The target is a toxin from Cytophagales, or possibly one domain of it.

Target sequence: MVLYQLSPAAEEDLIAIWLYLAENASEQVADNIIDELSDACQHLAQNPLTGRNRNELRKDLRSFPVSSYLIFYDIIALNHIVVRRVLHQRRDVNTILEG

Starting nanobody, numbered sequentially along the chain: QVQLQESGGGLVQAGGSLTLSCAVSGLIVRLYAVGWFRQAPGKEREFVAAIKVGKGTTYYTDSVKGRFTISRDNAKNTVFLQMNSLKPEDTAVYYCAAKRIISYGDYSLPEGYSYWGQGTQVTVSS

A model of the two together, with the target as the first chain:
Amino acid sequence: MVLYQLSPAAEEDLIAIWLYLAENASEQVADNIIDELSDACQHLAQNPLTGRNRNELRKDLRSFPVSSYLIFYDIIALNHIVVRRVLHQRRDVNTILEG
Amino acid sequence: QVQLQESGGGLVQAGGSLTLSCAVSGLIVRLYAVGWFRQAPGKEREFVAAIKVGKGTTYYTDSVKGRFTISRDNAKNTVFLQMNSLKPEDTAVYYCAAKRIISYGDYSLPEGYSYWGQGTQVTVSS
């Protein structure tokens, strides 16, 4: 059985992304981006090695790009990932991931 | 806090139609899918239909395809289930439920839904 979990921080990231896009673009743009991120998380759960290894940031961390965002996740087991953060690609990832 | 409130149930003759409503409060509903499940006496709760409230993507169990239509009105945070060509086997308590679209799992699985309504009775007479 394939599992993925979404950390509380990643859930808050997604809420913040939706609110930002709804305010600064449109609700339709916000909905589209969240749907793309959701589809990508489902895909990563089934294909965990697809994302880029990000050991320079944290051991065994991986990332996967969706539009202007990066999904950061850990592989816990063959069929189990945890999505840790979802961040805009231009943000200071090092500072944010320490939190 | 979070509330899901069903309405629109009742008694209808076979071949007839009903529209169920699910009013959602306390959520940014566009980040959720809303699903309808039903439970007949002595049976397990079963999936009927779901919609991603933001994108509008829909899912149906096979036995209702072509007869039921799920839709939403995002201005009112309300999801609808239009039930046409009703059969006695559609008799059940119908529940609406909400699932985060980012959470893992098939939209047909009740375990993925975090919030549930109290249910509305639909009775289809022969």

All structures and binding effects here are computed rather than measured, so they may be mistaken.

## Step 1: I102V

The first replacement, I102V, shortens a side chain in the binder's CDR3 loop. The isoleucine rests against the target's L6, L14 and S38, and its backbone hydrogen-bonds to Y4.

Predicted affinity is higher. Valine gives up L6 and the bond to Y4 but keeps L14 and S38 and adds L37 and C41, which suggests that the smaller group settles more easily between the target's helices. This variant becomes the parent sequence, the best design so far and the basis for the next step.

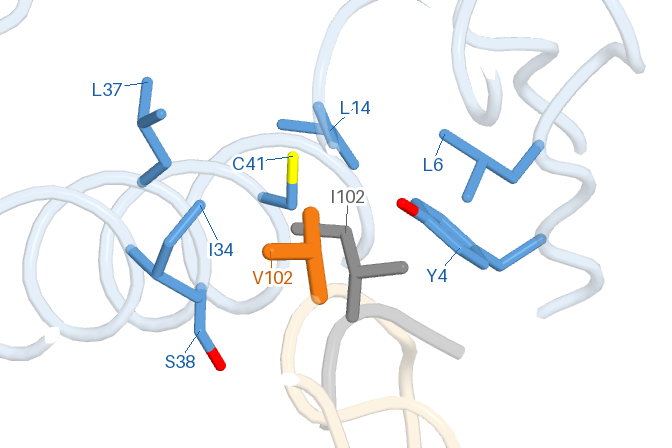
I102V, with the old side chain in gray, the new one in orange and target residues including L6, L14, L37, S38 and C41 in blue. These views use one predicted model apiece and draw its polar contacts as dashes; the text follows the consensus of the predictions, so the two can differ.

## Step 2: Y104Q

Also in CDR3, Y104Q replaces a tyrosine that lies against the target's V2, Y4, Q42, A45 and Q46 and hydrogen-bonds to Q46.

The predicted effect is strongly negative, and the change is dropped. Glutamine touches L3 and Y4 and hydrogen-bonds to the backbone of V2 and Y4, while the binder's V102 trades L37 and C41 for L6. The new bonds apparently cannot make up for a broad aromatic ring.

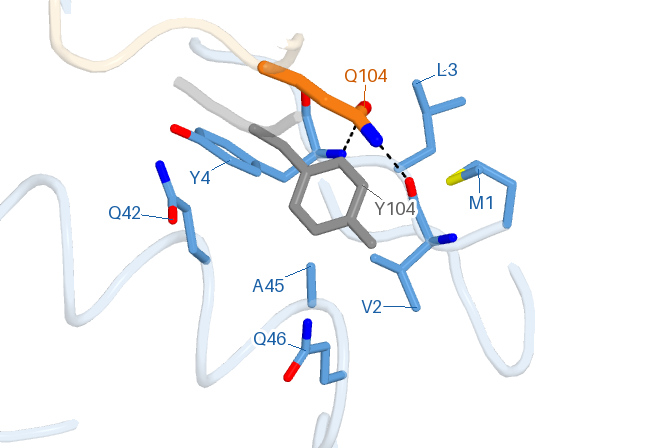
Y104Q beside target residues V2, L3, Y4, Q42 and Q46.

## Step 3: G54N and R100H

This step pairs G54N in CDR2 with R100H in CDR3. The glycine only grazes the target's D31, while the arginine forms a salt bridge with E11.

The pair is far inferior by the score, and neither is kept. N54 touches D31 and hydrogen-bonds to D35, but the neighboring binder residue K55 stops packing against D31, N32 and D35. H100 contacts E11 and L14 without a salt bridge. Either crowding in CDR2 or the lost charge could be responsible.

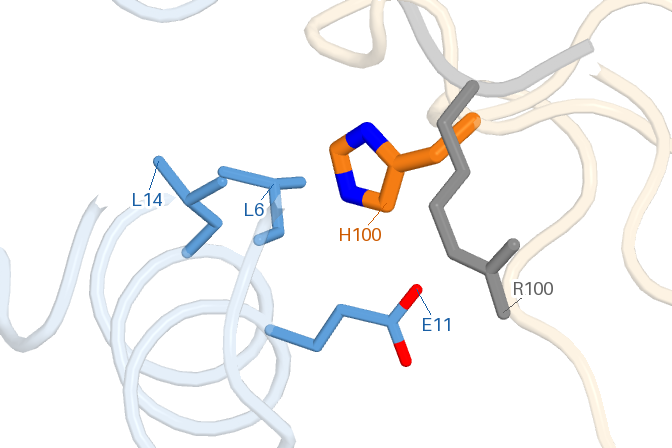
R100H with target residues L6, E11 and L14.

## Step 4: K52R

The CDR2 replacement K52R exchanges one positive side chain for another. The lysine makes a salt bridge with the target's D35.

Predicted affinity is much lower, with no reliable placement for the binder, so lysine stays. Charge alone seems insufficient here, and arginine's larger, flat tip may not fit the approach to D35.

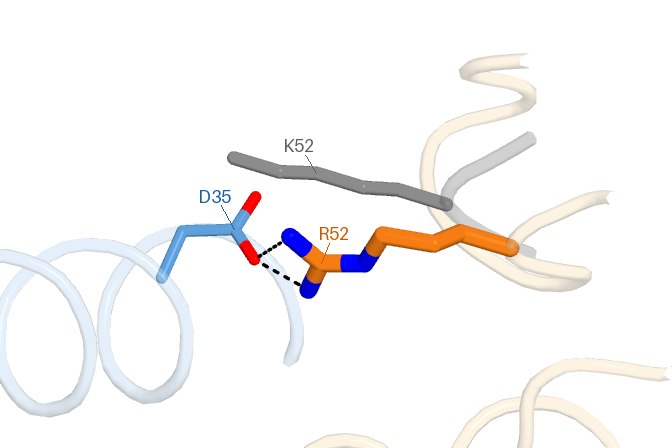
K52R near the target's D35.

## Step 5: R30Q

In CDR1, R30Q removes a positive charge. The arginine leans on the target's W18 and E27 and forms salt bridges with E27 and D31.

The replacement is predicted to be helpful and joins the parent sequence. Glutamine lies against W18 and D31, with no salt bridges, so the contacts do not readily explain the gain. Exposed charge pairs often contribute little because water competes for both partners, and that may apply here.

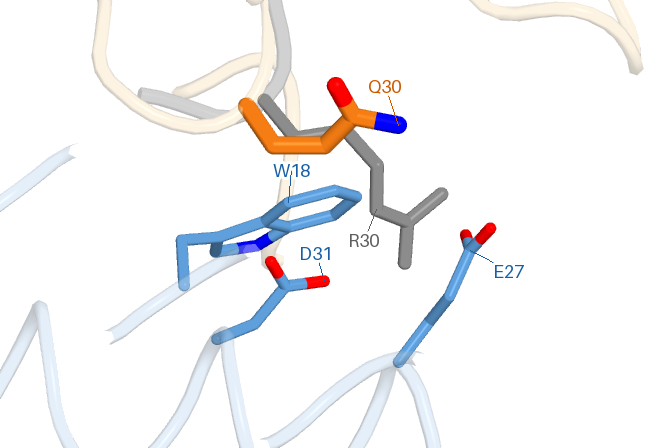
R30Q among target residues W18, E27 and D31.

## Step 6: K55S

K55S puts a short, neutral side chain into CDR2. The lysine touches the target's D31 and D35, hydrogen-bonds to N32 and forms a salt bridge with D35.

This is predicted to be very harmful and is discarded. No dependable model of the complex emerges. Serine probably lacks both the reach and the charge to engage this acidic stretch of helix.

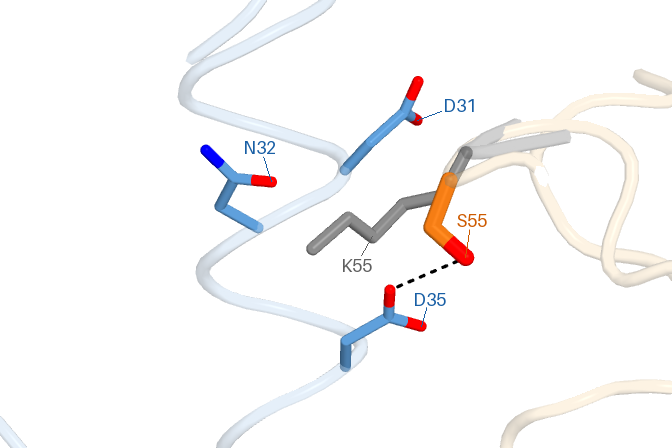
K55S with target residues D31, N32 and D35.

## Step 7: Q30H and S103G

Q30H in CDR1 arrives together with S103G in CDR3. The glutamine rests on the target's W18 and D31, and the serine only brushes Y4, S38, C41 and Q42.

The combination is superior by the score, and both replacements enter the parent sequence. H30 contacts W18, E27 and D31 and hydrogen-bonds to D31, while the backbone of G103 hydrogen-bonds to Y4. Nearby, the binder's V102 gains Y4 and L6 but loses C41, and Y104 leaves Y4 and Q42.

Histidine may suit a spot that is both aromatic and acidic, and glycine may let the loop approach the target's strand. Their separate contributions are unknown.

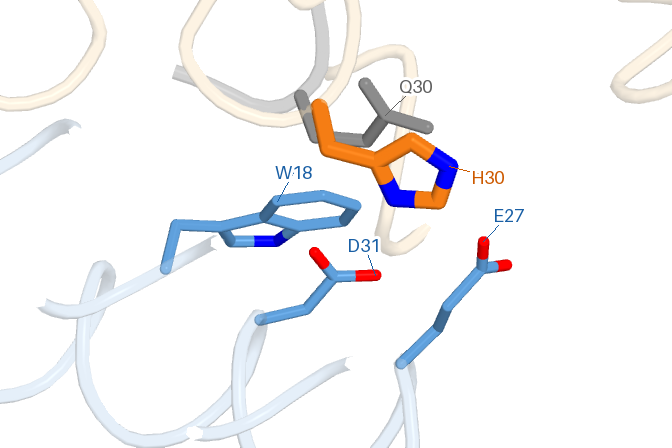
Q30H alongside target residues W18, E27 and D31.

## Step 8: G54K

G54K adds a long, positive side chain to CDR2, where the glycine makes only glancing contact with the target's D31.

Predicted affinity is far lower, and the binder's position becomes uncertain, so the parent sequence stands. Lysine might seem a natural partner for the acidic surface nearby, but the loop may need glycine's small size or its unusual backbone freedom.

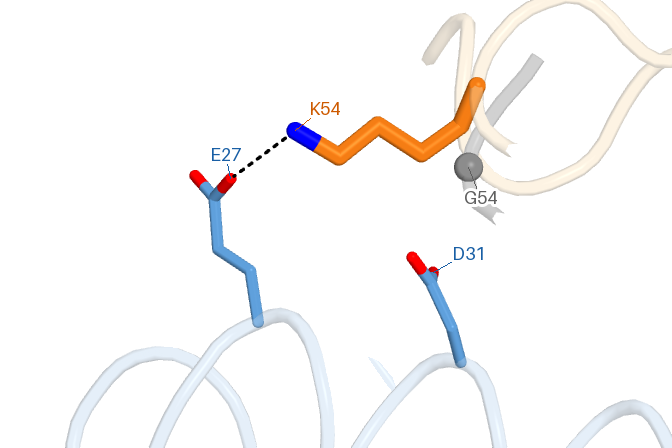
G54K near target residues E27 and D31.

## Step 9: L31F

The binder's L31, in CDR1, nestles against the target's hydrophobic I15, W18 and I34. L31F swaps it for an aromatic residue.

The predicted effect is strongly negative, and leucine is retained. The modelling finds no trustworthy arrangement of the two proteins. Phenylalanine is suitably nonpolar, so its rigid ring is probably the wrong shape for this patch.

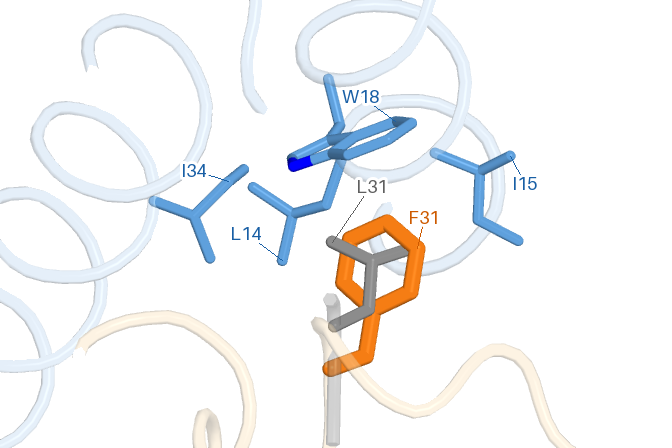
L31F facing target residues L14, I15, W18 and I34.

## Step 10: G103R and Y104L

Adjacent CDR3 residues change in G103R and Y104L. In the parent sequence, the glycine backbone hydrogen-bonds to the target's Y4, and the tyrosine now sits against M1 and L3.

Together they are predicted to be very harmful, and both are dropped. R103 hardly reaches Y4, and L104 contacts L3, Y4 and Q42. The binder's V102 takes over the backbone bond to Y4 but stops packing against it, and K55 loses its salt bridge to D35. The loop appears to shift along the strand, though either replacement could be the cause.

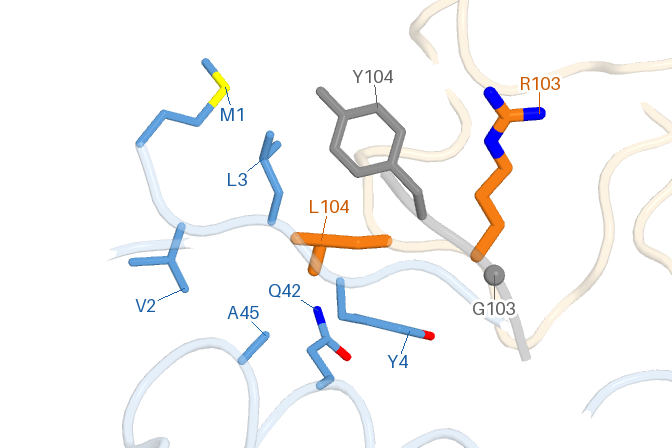
G103R and Y104L with target residues M1, L3, Y4 and Q42.

## Step 11: I28Y

I28Y brings an aromatic ring into CDR1, in place of an isoleucine that touches the target's I15, W18 and L19.

The replacement is predicted to be harmless but offers no clear gain, so it is not carried forward. Tyrosine keeps only I15, while the binder's L31 picks up L14 and V102 picks up C41. Those additions may offset the loss.

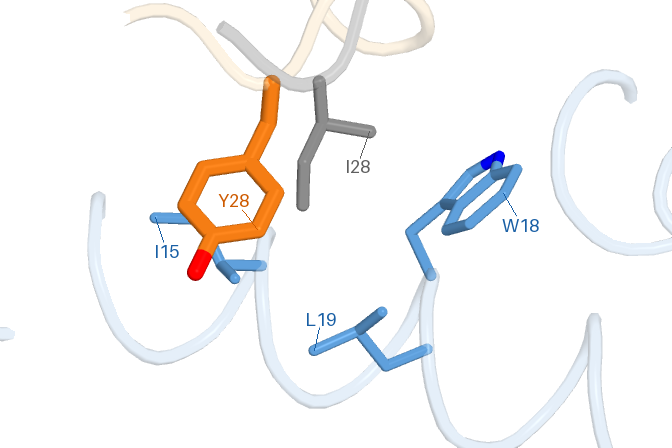
I28Y beside target residues I15, W18 and L19.

## Step 12: I101S and Y104P

This step combines I101S and Y104P in CDR3. The isoleucine contacts the target's I34 and hydrogen-bonds to S38 through its backbone, and the tyrosine rests on M1 and L3.

The variant is far inferior by the score and is set aside. S101 preserves the backbone bond but loses I34, P104 merely skims Y4, and the binder's K55 comes away from D31. Both replacements remove nonpolar contact, and proline also restricts the backbone, so the penalty cannot be assigned to just one.

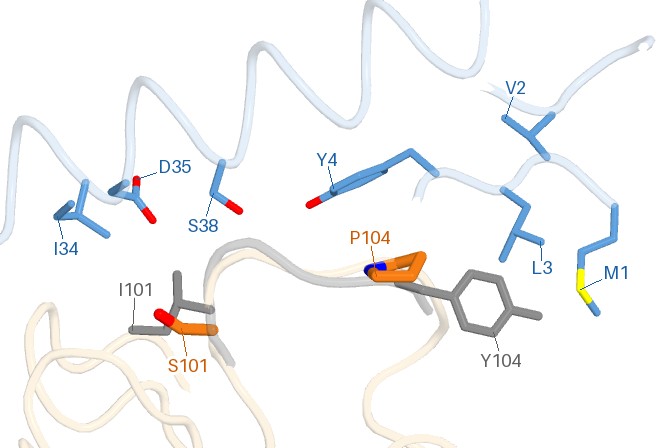
I101S and Y104P with target residues M1, L3, Y4, I34 and S38.

## Step 13: H30R and V102R

H30R restores the original CDR1 arginine, and V102R places another in CDR3. The histidine touches the target's W18, E27 and D31, with a hydrogen bond to D31. The valine is surrounded by Y4, L6, L14, L37 and S38.

Predicted affinity is much lower, no credible binding position is found, and neither change is kept. Arginine at 30 was compatible with a modelled interface earlier, so a large charged group in valine's mostly hydrophobic pocket is the likelier problem, although it is not tested alone.

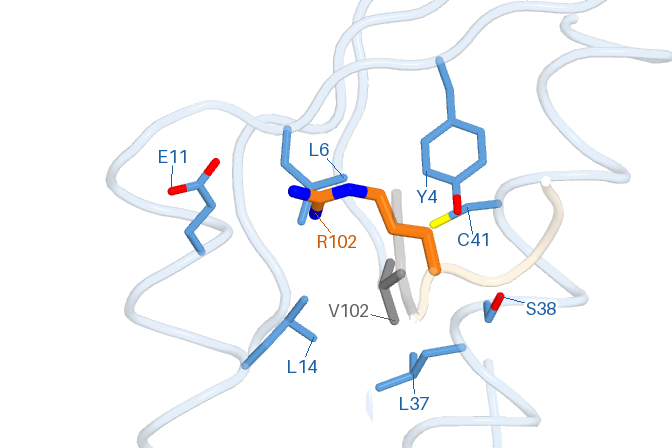
V102R laid onto the earlier design's pose, among target residues Y4, L6, L14, L37 and S38.

## Step 14: K55D

K55D reverses a charge in CDR2. The lysine lies against the target's D31, hydrogen-bonds to N32 and pairs with the negative D35.

The predicted effect is severely negative, leaving the parent sequence unchanged. The complex cannot be modelled with confidence. Like serine, aspartate is short and lacks a positive charge, and it would probably also repel D31 and D35.

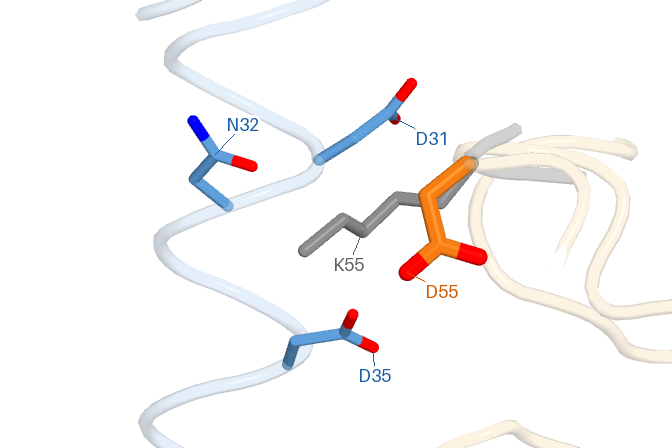
K55D laid onto the earlier design's pose, next to target residues D31, N32 and D35.

## Step 15: L31M

L31M tries a flexible, unbranched side chain where the binder's leucine meets the target's I15, W18 and I34.

It is predicted to be very harmful and is rejected. Methionine retains I15 and W18 but exchanges I34 for L14, and the binder's K55 loses its salt bridge with D35. Leucine's forked tip may be better at holding both target helices at once.

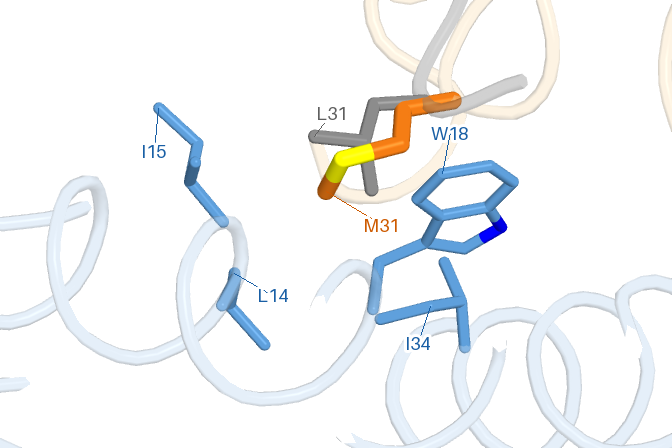
L31M with target residues L14, I15, W18 and I34.

## Step 16: L31I

With L31I, the binder's side chain keeps its size, but its branch moves closer to the backbone. The leucine's partners are again the target's I15, W18 and I34.

Isoleucine is far inferior by the score and gives no reliable pose, so leucine stays. Since the two are isomers, the result points to shape as the requirement, beyond size and hydrophobicity.

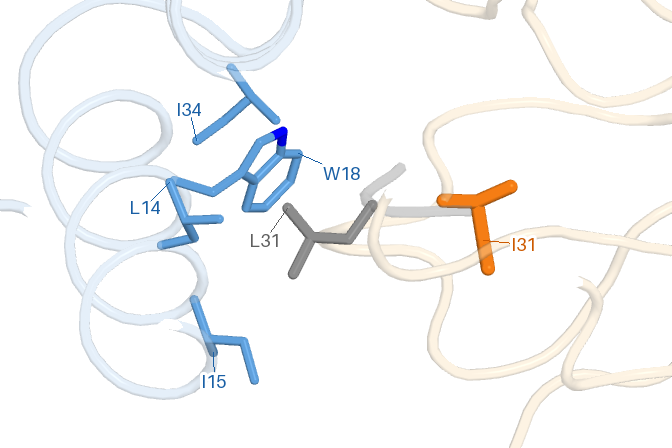
L31I near target residues L14, I15, W18 and I34.

## Step 17: L31P

L31P introduces a ring into the CDR1 backbone, removing the leucine that contacts the target's I15, W18 and I34.

Predicted affinity is far lower, the binder's placement is unresolved, and the replacement is dropped. Proline probably cannot fill the space that leucine does, and it may also distort the loop.

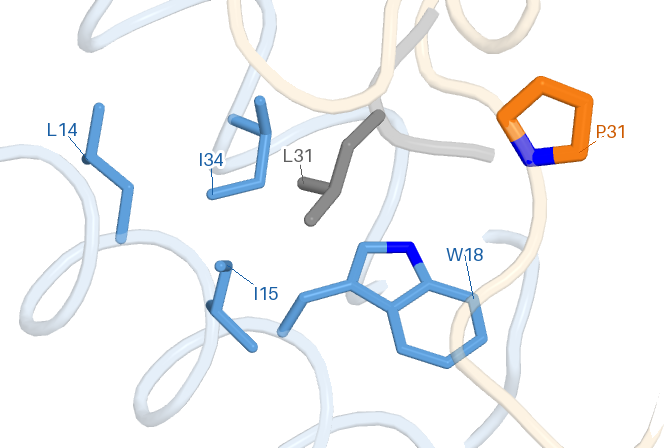
L31P opposite target residues L14, I15, W18 and I34.

## Step 18: G103V

G103V adds a branched side chain in CDR3, at the glycine whose backbone hydrogen-bonds to the target's Y4.

The predicted effect is strongly negative, so glycine remains. V103 scarcely meets Y4. The binder's V102 makes the backbone bond instead and stops packing on Y4, which Y104 now touches. A similar shift accompanied G103R, and serine also made only faint contact, suggesting that side chains here keep this position away from the strand.

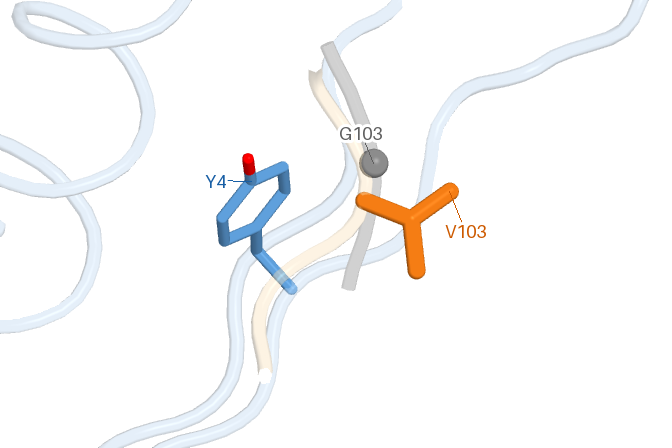
G103V beside the target's Y4.

## Step 19: G54W

G54W puts the largest side chain into CDR2, at the glycine that lightly touches the target's D31.

This is predicted to be very harmful, yields no convincing complex and is not kept. Asparagine (in a pair), lysine and tryptophan differ widely in chemistry, yet all fare badly here. A need for glycine's compactness or flexibility would fit all three.

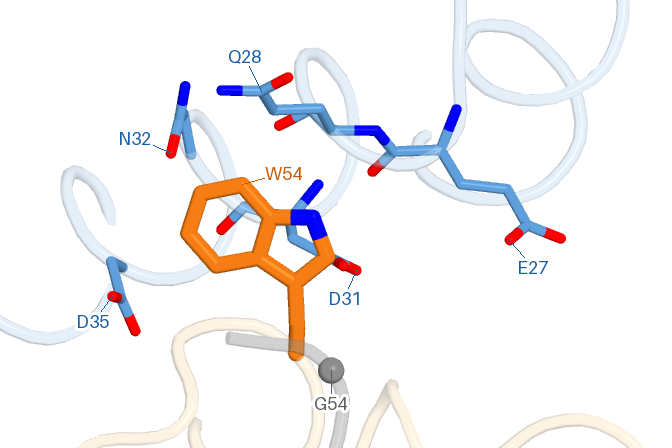
G54W laid onto the earlier design's pose, near target residues E27, Q28, D31, N32 and D35.

## What this target wants

The best design is the parent sequence from step 7, carrying R30H, I102V and S103G relative to the start. Its predicted affinity is much higher than the starting nanobody's, and its interface is modelled with confidence.

Final sequence: QVQLQESGGGLVQAGGSLTLSCAVSGLIVHLYAVGWFRQAPGKEREFVAAIKVGKGTTYYTDSVKGRFTISRDNAKNTVFLQMNSLKPEDTAVYYCAAKRIVGYGDYSLPEGYSYWGQGTQVTVSS

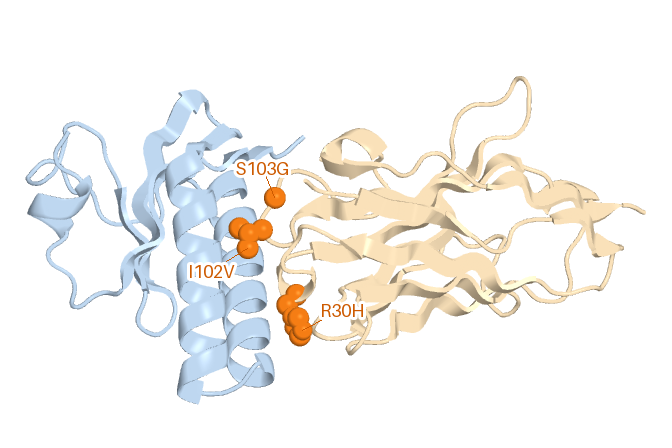
The whole final complex, with the target in pale blue, the binder in pale orange and side chains that differ from the start as orange spheres.

The predictions favor closely fitted nonpolar side chains on the target's hydrophobic surface. That means leucine at binder position 31 against I15, W18 and I34, and a compact valine at 102 among Y4, L6, L14, L37 and S38. Position 28 accepts isoleucine or tyrosine. I101 covers the target's I34, although its role is not tested alone. Along the target's N-terminal strand, the preferred pair is glycine at 103, bonding to Y4 through its backbone, and tyrosine at 104.

On the acidic surface, the models favor lysines at binder positions 52 and 55 reaching D35, with glycine at 54. The R100 salt bridge to E11 also stays, on less direct evidence. Position 30, beside the target's W18 and D31, does well with glutamine or histidine and does not appear to need a salt bridge.

The predictions argue against side chains at 54 or 103, a short or acidic residue at 55, loss of the aromatic ring at 104 and, probably, a charge at 102. Even conservative replacements such as K52R and L31I carry large predicted penalties, so shape seems to matter as much as chemical class.